The target was a DUF2200 domain-containing protein from Paracoccus, with the sequence: MTRHQIFTTSFASVYPHYVAKAEKKGRSRAEVDEIILWLTGYSPEQLAARLQDRTDFETFFAQAPRMNPARSLIKGVVCGVQVEEVEDPLMREIRYLDKLIDELAKGKPTEKILRKG

The starting design was a helical minibinder of 65 residues: MSKEEKEELKEELEEILDRMDDLRKRLEAAAKGEGNEKLEALFSEIEGTFFFAYQRILDMYEALQ

Predicted structure:
Amino acid sequence: MTRHQIFTTSFASVYPHYVAKAEKKGRSRAEVDEIILWLTGYSPEQLAARLQDRTDFETFFAQAPRMNPARSLIKGVVCGVQVEEVEDPLMREIRYLDKLIDELAKGKPTEKILRKG
Amino acid sequence: MSKEEKEELKEELEEILDRMDDLRKRLEAAAKGEGNEKLEALFSEIEGTFFFAYQRILDMYEALQ
């Protein structure tokens, strides 16, 4: 069994699901984008390019200009998983993003979602 | 649940995860190879759905030990 195959999923194919989750709760696509930029160090133009070229998850994180070191402050449960206990580095980056979007959908102010290191 | 039942379920979940990944790859190849706008759009939708479903099934597998 190769768990690494999930990382070849296009980031662009998942991105609308993050936006939909936020918008269902009255939050905006701009707030979703802000979270992604904070996490990865991408510029808005770079994010748009990765969505347009359908970069997979593994490459998306590998080519990130600077994964935010403050992401290690992200703690807690999302979908029954304690994010700080995830051992696989790539899965952990995915779970960090999942956790932040979950917080957005649950009404947390963006200022508190974007941890300050 | 007995130890034997857990082992059987874990084996089945492993097989399901493998088959899901094989199916995703086959659907991707079909969608790209056909030049069919509708098939490509449907694949884009299901690819994201597979992503989240796969994660949940993997989580259950690991929770069984």

The site was mostly helical. It offered nonpolar side chains such as Ile6, Val14, Phe57, Met91 and Ile94, the rings of His17 and Tyr18, polar groups near the N-terminus, and the charges of Arg54, Arg95 and Asp98. All structures and effects on binding described here were computed by a prediction model, and none was measured in a laboratory.

The first mutation, E14Q, lay in helix 1, where Glu14 had no assignable partner because the starting design could not be placed reliably on the target. Owing to E14Q, the modelled complex strengthened, and this variant became the running best. Gln14 rested against the target's Met1. An amide keeps the reach of glutamate without its charge, which may have made it easier to shield from water.

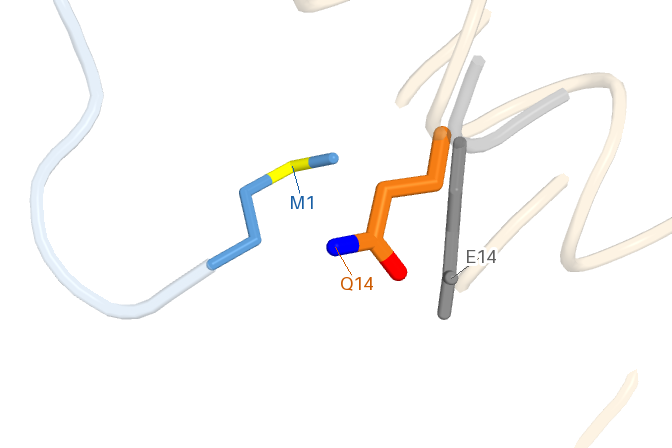
The E14Q mutation is shown beside target Met1, with the old side chain gray, the new one orange and the target blue. These views use one predicted model apiece and draw its polar contacts as dashes; the text counts only contacts that most of the models share.

In helix 2, R56M replaced an arginine that lay against the target's Cys79 and near the like charge of its Arg95. Predicted affinity for the variant went down, and Arg56 stayed. No dependable binding geometry emerged. Any relief of charge repulsion was apparently outweighed by something else the arginine supplied.

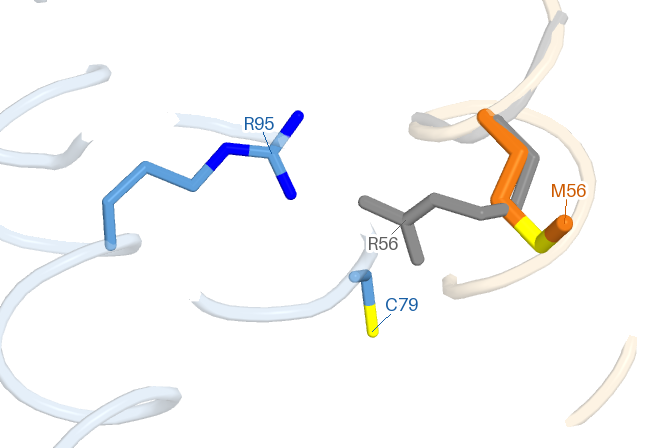
R56M is shown with target Cys79 and Arg95.

E45V+F51H+Y54F altered helix 2 more broadly. Glu45 had grazed target His17, Phe51 had nestled among target Ile6, Thr9, Val14, Phe57 and Ile94, and Tyr54 had met target Ile6 and hydrogen-bonded to His4. The prediction was that, should the binder carry these mutations, its affinity would fall steeply. The variant had no settled placement and was dropped. Putting a polar histidine into a largely hydrophobic pocket was a plausible cause, although its effect could not be separated from the others.

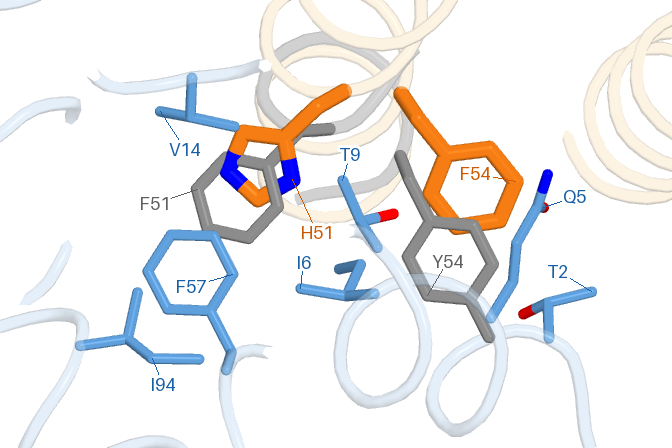
F51H and Y54F are shown with target Thr2, Gln5, Ile6, Thr9, Val14, Phe57 and Ile94.

D21E+E45N lengthened an aspartate that leaned on target Gln5 and neutralized the glutamate at the edge of target His17. The predicted interaction lost strength against the running best. The binder could no longer be positioned with confidence, so no contacts showed which mutation was responsible.

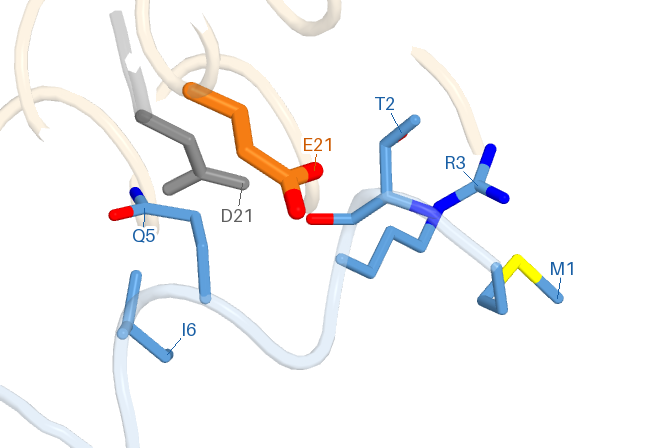
D21E is shown with target Met1, Thr2, Arg3, Gln5 and Ile6.

Y54W enlarged the aromatic residue that touched target His4 and Ile6. The variant was predicted to bind about as well as the running best, and was not adopted. Trp54 lay against target Gln5 and Ile6 but made no hydrogen bond to His4, while binder Gln55 and Leu58 lost their hold on Ile6 and His4, respectively. The new packing seemed merely to repay what it displaced.

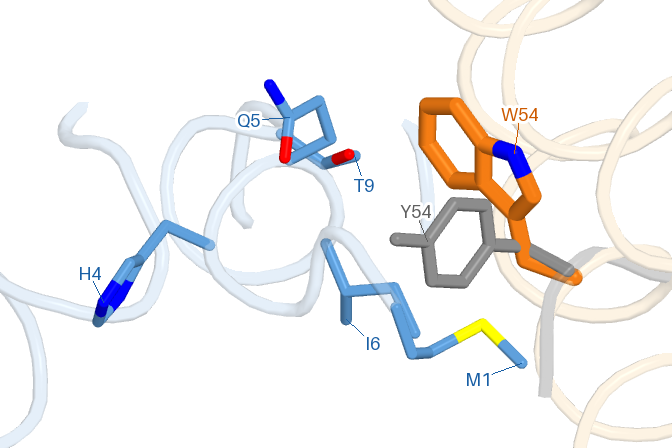
Y54W is shown with target Met1, His4, Gln5, Ile6 and Thr9.

Q14E+L58F restored the charge beside target Met1 and put a ring in place of a leucine that contacted target His4. In terms of predicted binding, the pair made the binder inferior to the running best. Its placement became uncertain, as it had been with Glu14 at the start. That was consistent with a preference for glutamine, though Phe58 may also have contributed.

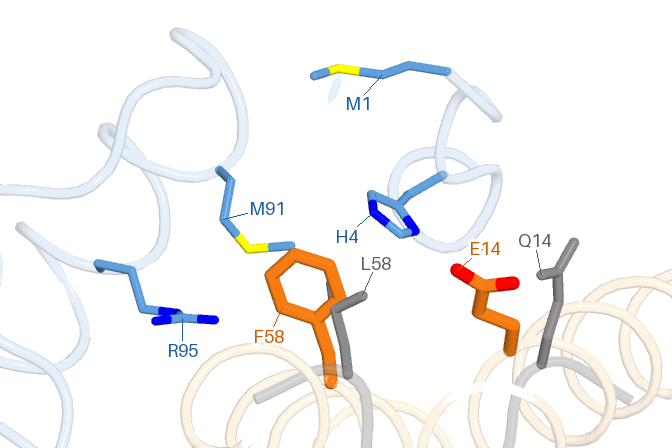
Q14E and L58F are shown with target Met1, His4, Met91 and Arg95.

D21Y+Q55F introduced an aromatic ring on each helix. Asp21 had touched target Gln5, and Gln55 had lain against target Ile6 and Arg95 while hydrogen-bonding to Arg95 and Asp98. With these mutations, the modelled complex stayed about as strong as before, and neither was kept. Tyr21 added a hydrogen bond to target Thr9, and Phe55 met target Met91, Ile94 and Arg95. Binder Arg56 gained a salt bridge to target Asp98, but binder Glu47 lost one to target Arg54. Gains and losses probably cancelled.

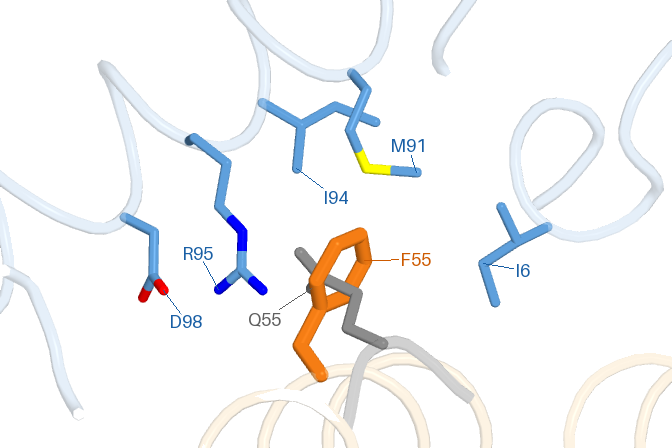
Q55F is shown with target Ile6, Met91, Ile94, Arg95 and Asp98.

E28L+Q55L replaced the same hydrogen-bonding glutamine, together with a helix 1 glutamate that had no lasting contact with the target. Predicted affinity went up, and both mutations were carried forward. Leu55 sat against target Ile6 and Met91, whereas Leu28 remained unengaged, and binder Glu47 gave up polar links to target Ser13 and Arg54. A better match between Leu55 and its nonpolar neighbours was one explanation; an indirect effect of Leu28 on the binder's fold was another.

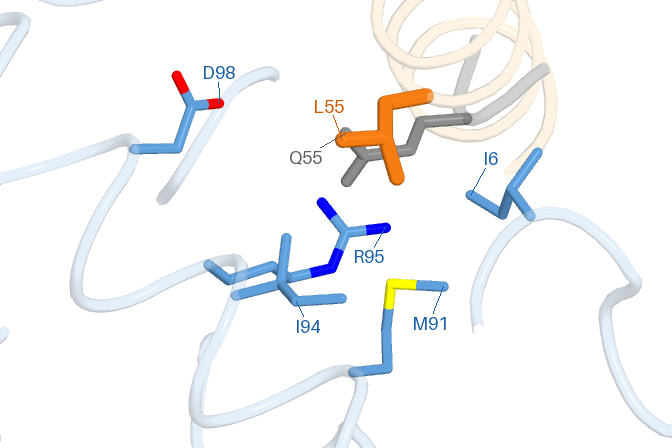
Q55L is shown with target Ile6, Met91, Ile94, Arg95 and Asp98.

L58Y+Y61Q changed the far end of helix 2, where Leu58 now rested on target Met91 and Tyr61 had no regular partner. The computed interaction gained strength over the running best, and the pair was retained. Tyr58 reached target His4, Ile6 and Met91, and hydrogen-bonded to Gln5 and to the backbone of Gln5 and Ile6. Gln61 found no steady contact, and binder Tyr54 let go of target His4. Tyrosine's combination of a broad ring and a polar tip probably suited this mixed surface, though it was not tested alone.

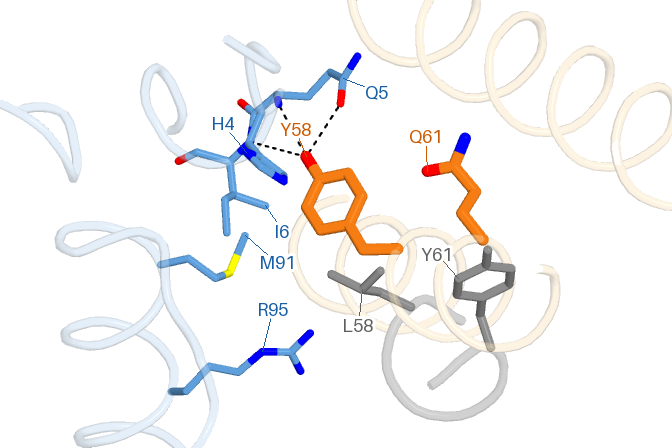
L58Y and Y61Q are shown with target His4, Gln5, Ile6, Met91 and Arg95.

L17A shortened a helix 1 leucine that had come to lie against target Gln5. The variant was predicted to bind the target better and became the running best. Ala17 only brushed target Thr2 and Gln5, while binder Ile57 gained a contact with Thr2 and binder Ser44 lost its hydrogen bond to target Arg54. Removing bulk may have let the target's N-terminal segment settle closer to helix 2.

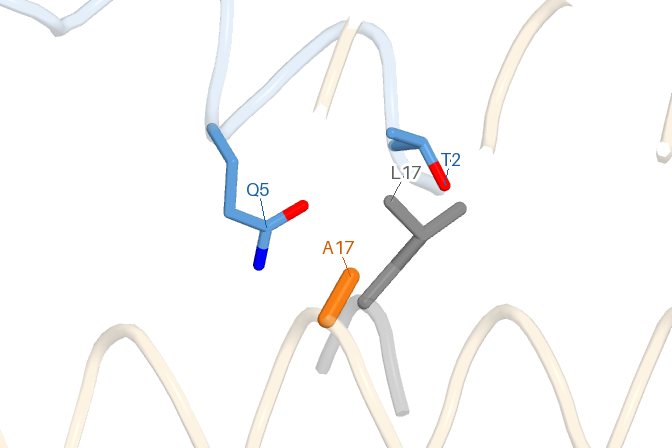
L17A is shown with target Thr2 and Gln5.

F52I+L55F+D59N ran along one face of helix 2. Phe52 had covered target Val14, His17 and Tyr18, Leu55 had touched target Ile6, and Asp59 had formed a salt bridge with target Arg95. In terms of expected binding, the variant was far inferior to the running best. Ile52 reached only His17, and Asn59 reduced the salt bridge to a hydrogen bond. Phe55 spread across target Ile6, Met91, Ile94 and Arg95, but this wider contact apparently could not offset the losses on either side.

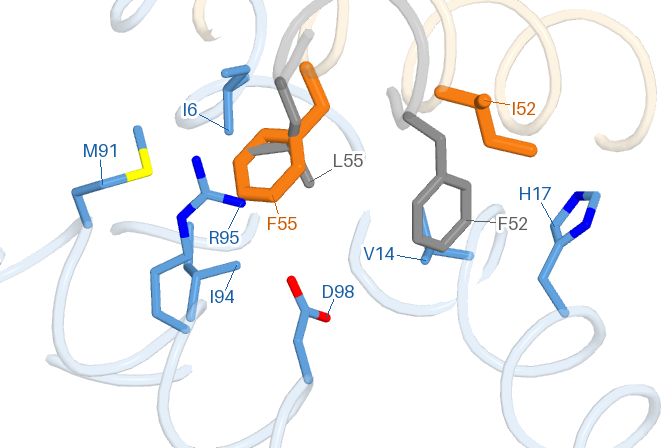
F52I and L55F are shown with target Ile6, Val14, His17, Met91, Ile94, Arg95 and Asp98.

F52L changed only the ring that lay on target Val14, His17 and Tyr18. Owing to this mutation, the modelled complex weakened greatly, so Phe52 remained. Leu52 scarcely reached His17, and binder Glu47 lost a hydrogen bond to the backbone of target Ser10. Hydrophobicity alone seemed insufficient where a broad, flat ring had spanned the patch.

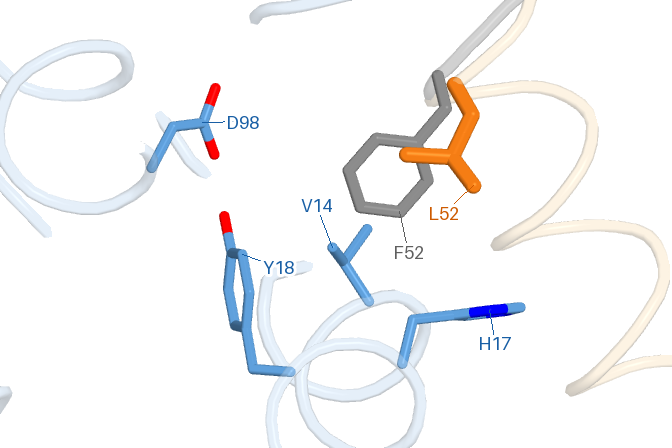
F52L is shown with target Val14, His17, Tyr18 and Asp98.

D18S+G48L shortened an aspartate that hydrogen-bonded to target Gln5 and added a side chain where glycine skimmed target Ser13, Val14 and His17. Were the binder to carry both, its affinity was expected to fall sharply. No reliable complex was obtained, and the pair was discarded. Glycine lets helices approach closely, so leucine may have wedged them apart, although the loss of Asp18 could also have mattered.

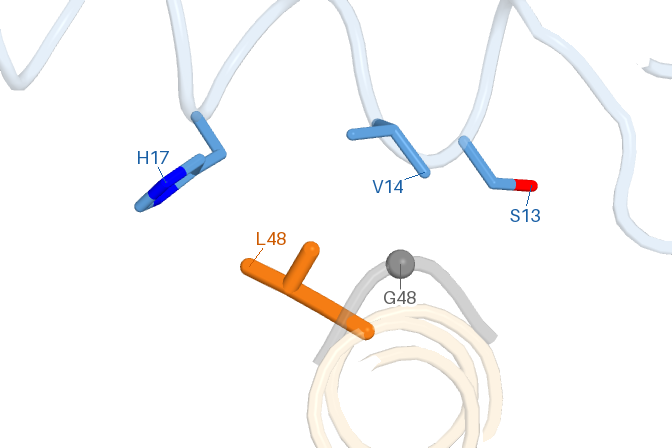
G48L is shown with target Ser13, Val14 and His17.

E45N+T49S+Y54W altered residues at the fringe of target His17, along with the tyrosine now lying on target Gln5 and Ile6. The predicted interaction gained strength over the running best, and all three mutations were kept. Asn45 and Ser49 remained marginal, while Trp54 extended its packing to target Thr2. Binder Ser44 hydrogen-bonded to target Ser13 and Arg54, and binder Leu55 reached target Ile94. Because Y54W alone had been neutral earlier, the gain probably depended on its companions or on the intervening mutations.

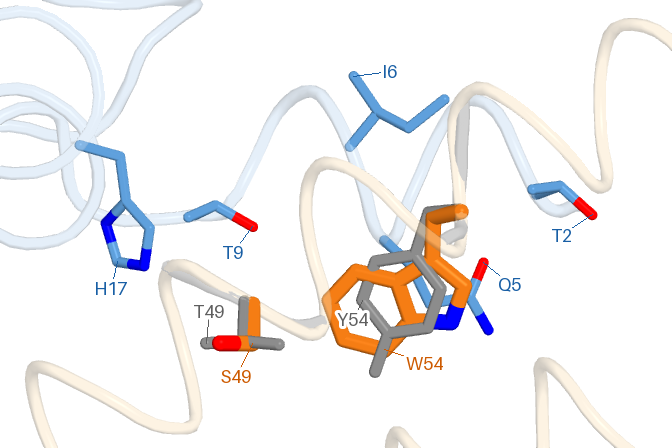
T49S and Y54W are shown with target Thr2, Gln5, Ile6, Thr9 and His17.

D21E+F52Y extended the acid beside target Gln5 and added a hydroxyl to the ring on target Val14, His17 and Tyr18. The variant was predicted to bind worse and was set aside. Glu21 gained a hydrogen bond to Gln5, but Tyr52 lost touch with Tyr18, and binder Leu55 and Arg56 parted from target Ile94 and Cys79. The hydroxyl may have shifted helix 2, though Glu21 could equally have been at fault.

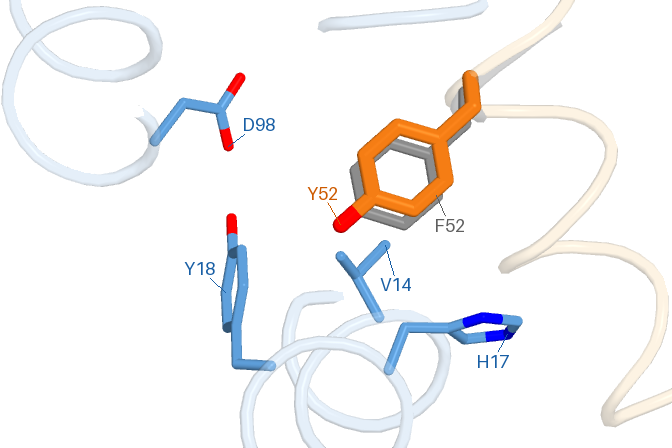
F52Y is shown with target Val14, His17, Tyr18 and Asp98.

D21E+L27S+N36S combined the same extension beside target Gln5 with serines at helix and loop positions that had no persistent target contact. In terms of computed binding, this binder was inferior to the running best. Glu21 still lay against Gln5 and neither serine engaged the target, so the contacts did not explain the decline.

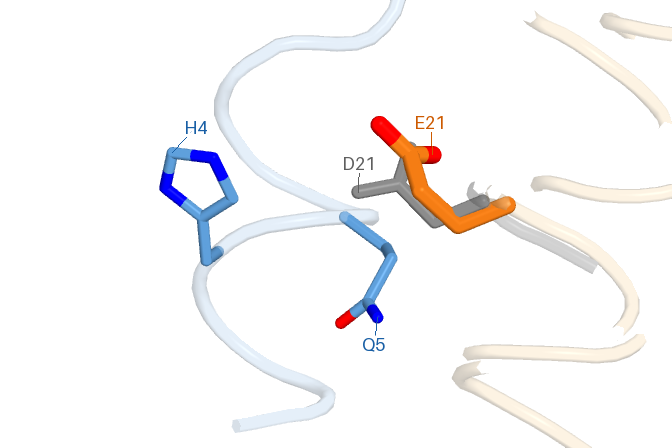
D21E is shown with target His4 and Gln5.

E47S trimmed a helix 2 glutamate that lay along target Thr9 and Ser13 and hydrogen-bonded to the latter. Owing to E47S, the predicted complex weakened, and Glu47 was retained. Ser47 made only glancing contact with those residues, and binder Ser44 also lost its bond to Ser13. Serine was probably too short to bridge the gap.

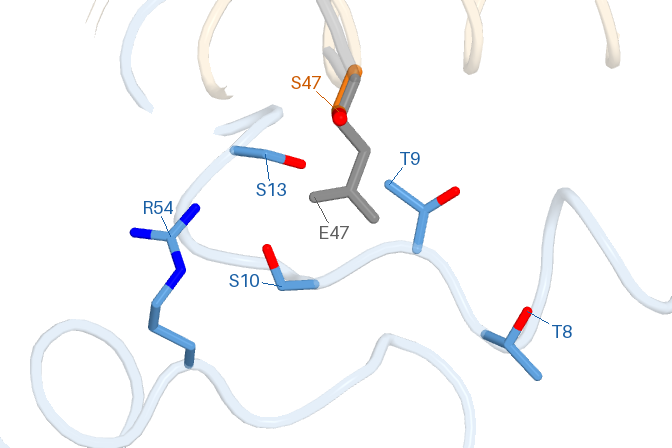
E47S is shown with target Thr8, Thr9, Ser10, Ser13 and Arg54.

The best design overall carried E14Q+L17A+E28L+E45N+T49S+Y54W+Q55L+L58Y+Y61Q. It had a confidently modelled interface and was predicted to bind far better than the starting design.

Its sequence was: MSKEEKEELKEELQEIADRMDDLRKRLLAAAKGEGNEKLEALFSNIEGSFFFAWLRIYDMQEALQ

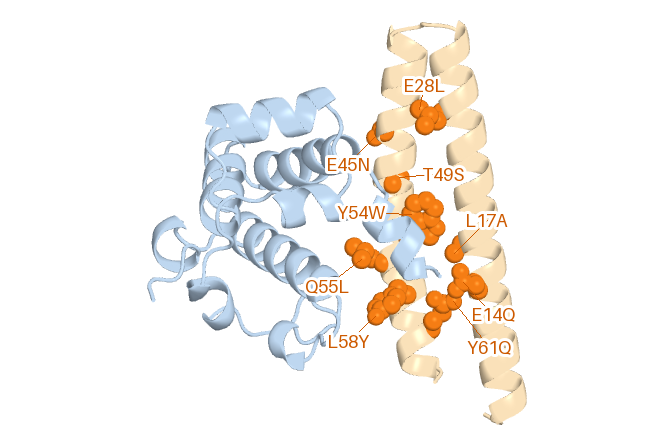
The whole final complex is shown with the target pale blue, the binder pale orange and the side chains that differ from the start as orange spheres.

The predictions favored a binder that presented an aromatic and aliphatic face on helix 2. Phe51 occupied the pocket formed by target Ile6, Thr9, Val14, Phe57 and Ile94, and Phe52 covered target Val14, His17 and Tyr18. Trp54, Leu55 and Tyr58 gathered around target Ile6, although each arrived with other mutations. Single mutations supported a neutral Gln14 and a small Ala17 beside the target's N-terminus, a long polar Glu47 reaching target Ser13, and Arg56 against target Cys79. At the rim, binder Asp18 and Arg24 hydrogen-bonded to target Gln5, Gln61 did so to target Thr2, and Asp59 paired with target Arg95.

The clearest change to avoid, according to the predictions, was trading the ring of Phe52 for an aliphatic side chain; serine at binder position 47 and methionine at 56 were also disfavored. Histidine at 51, bulk at 48, tyrosine at 52, glutamate at 21 and loss of the charge at 59 were suspect as well, but appeared only in combinations, so their individual costs remained uncertain.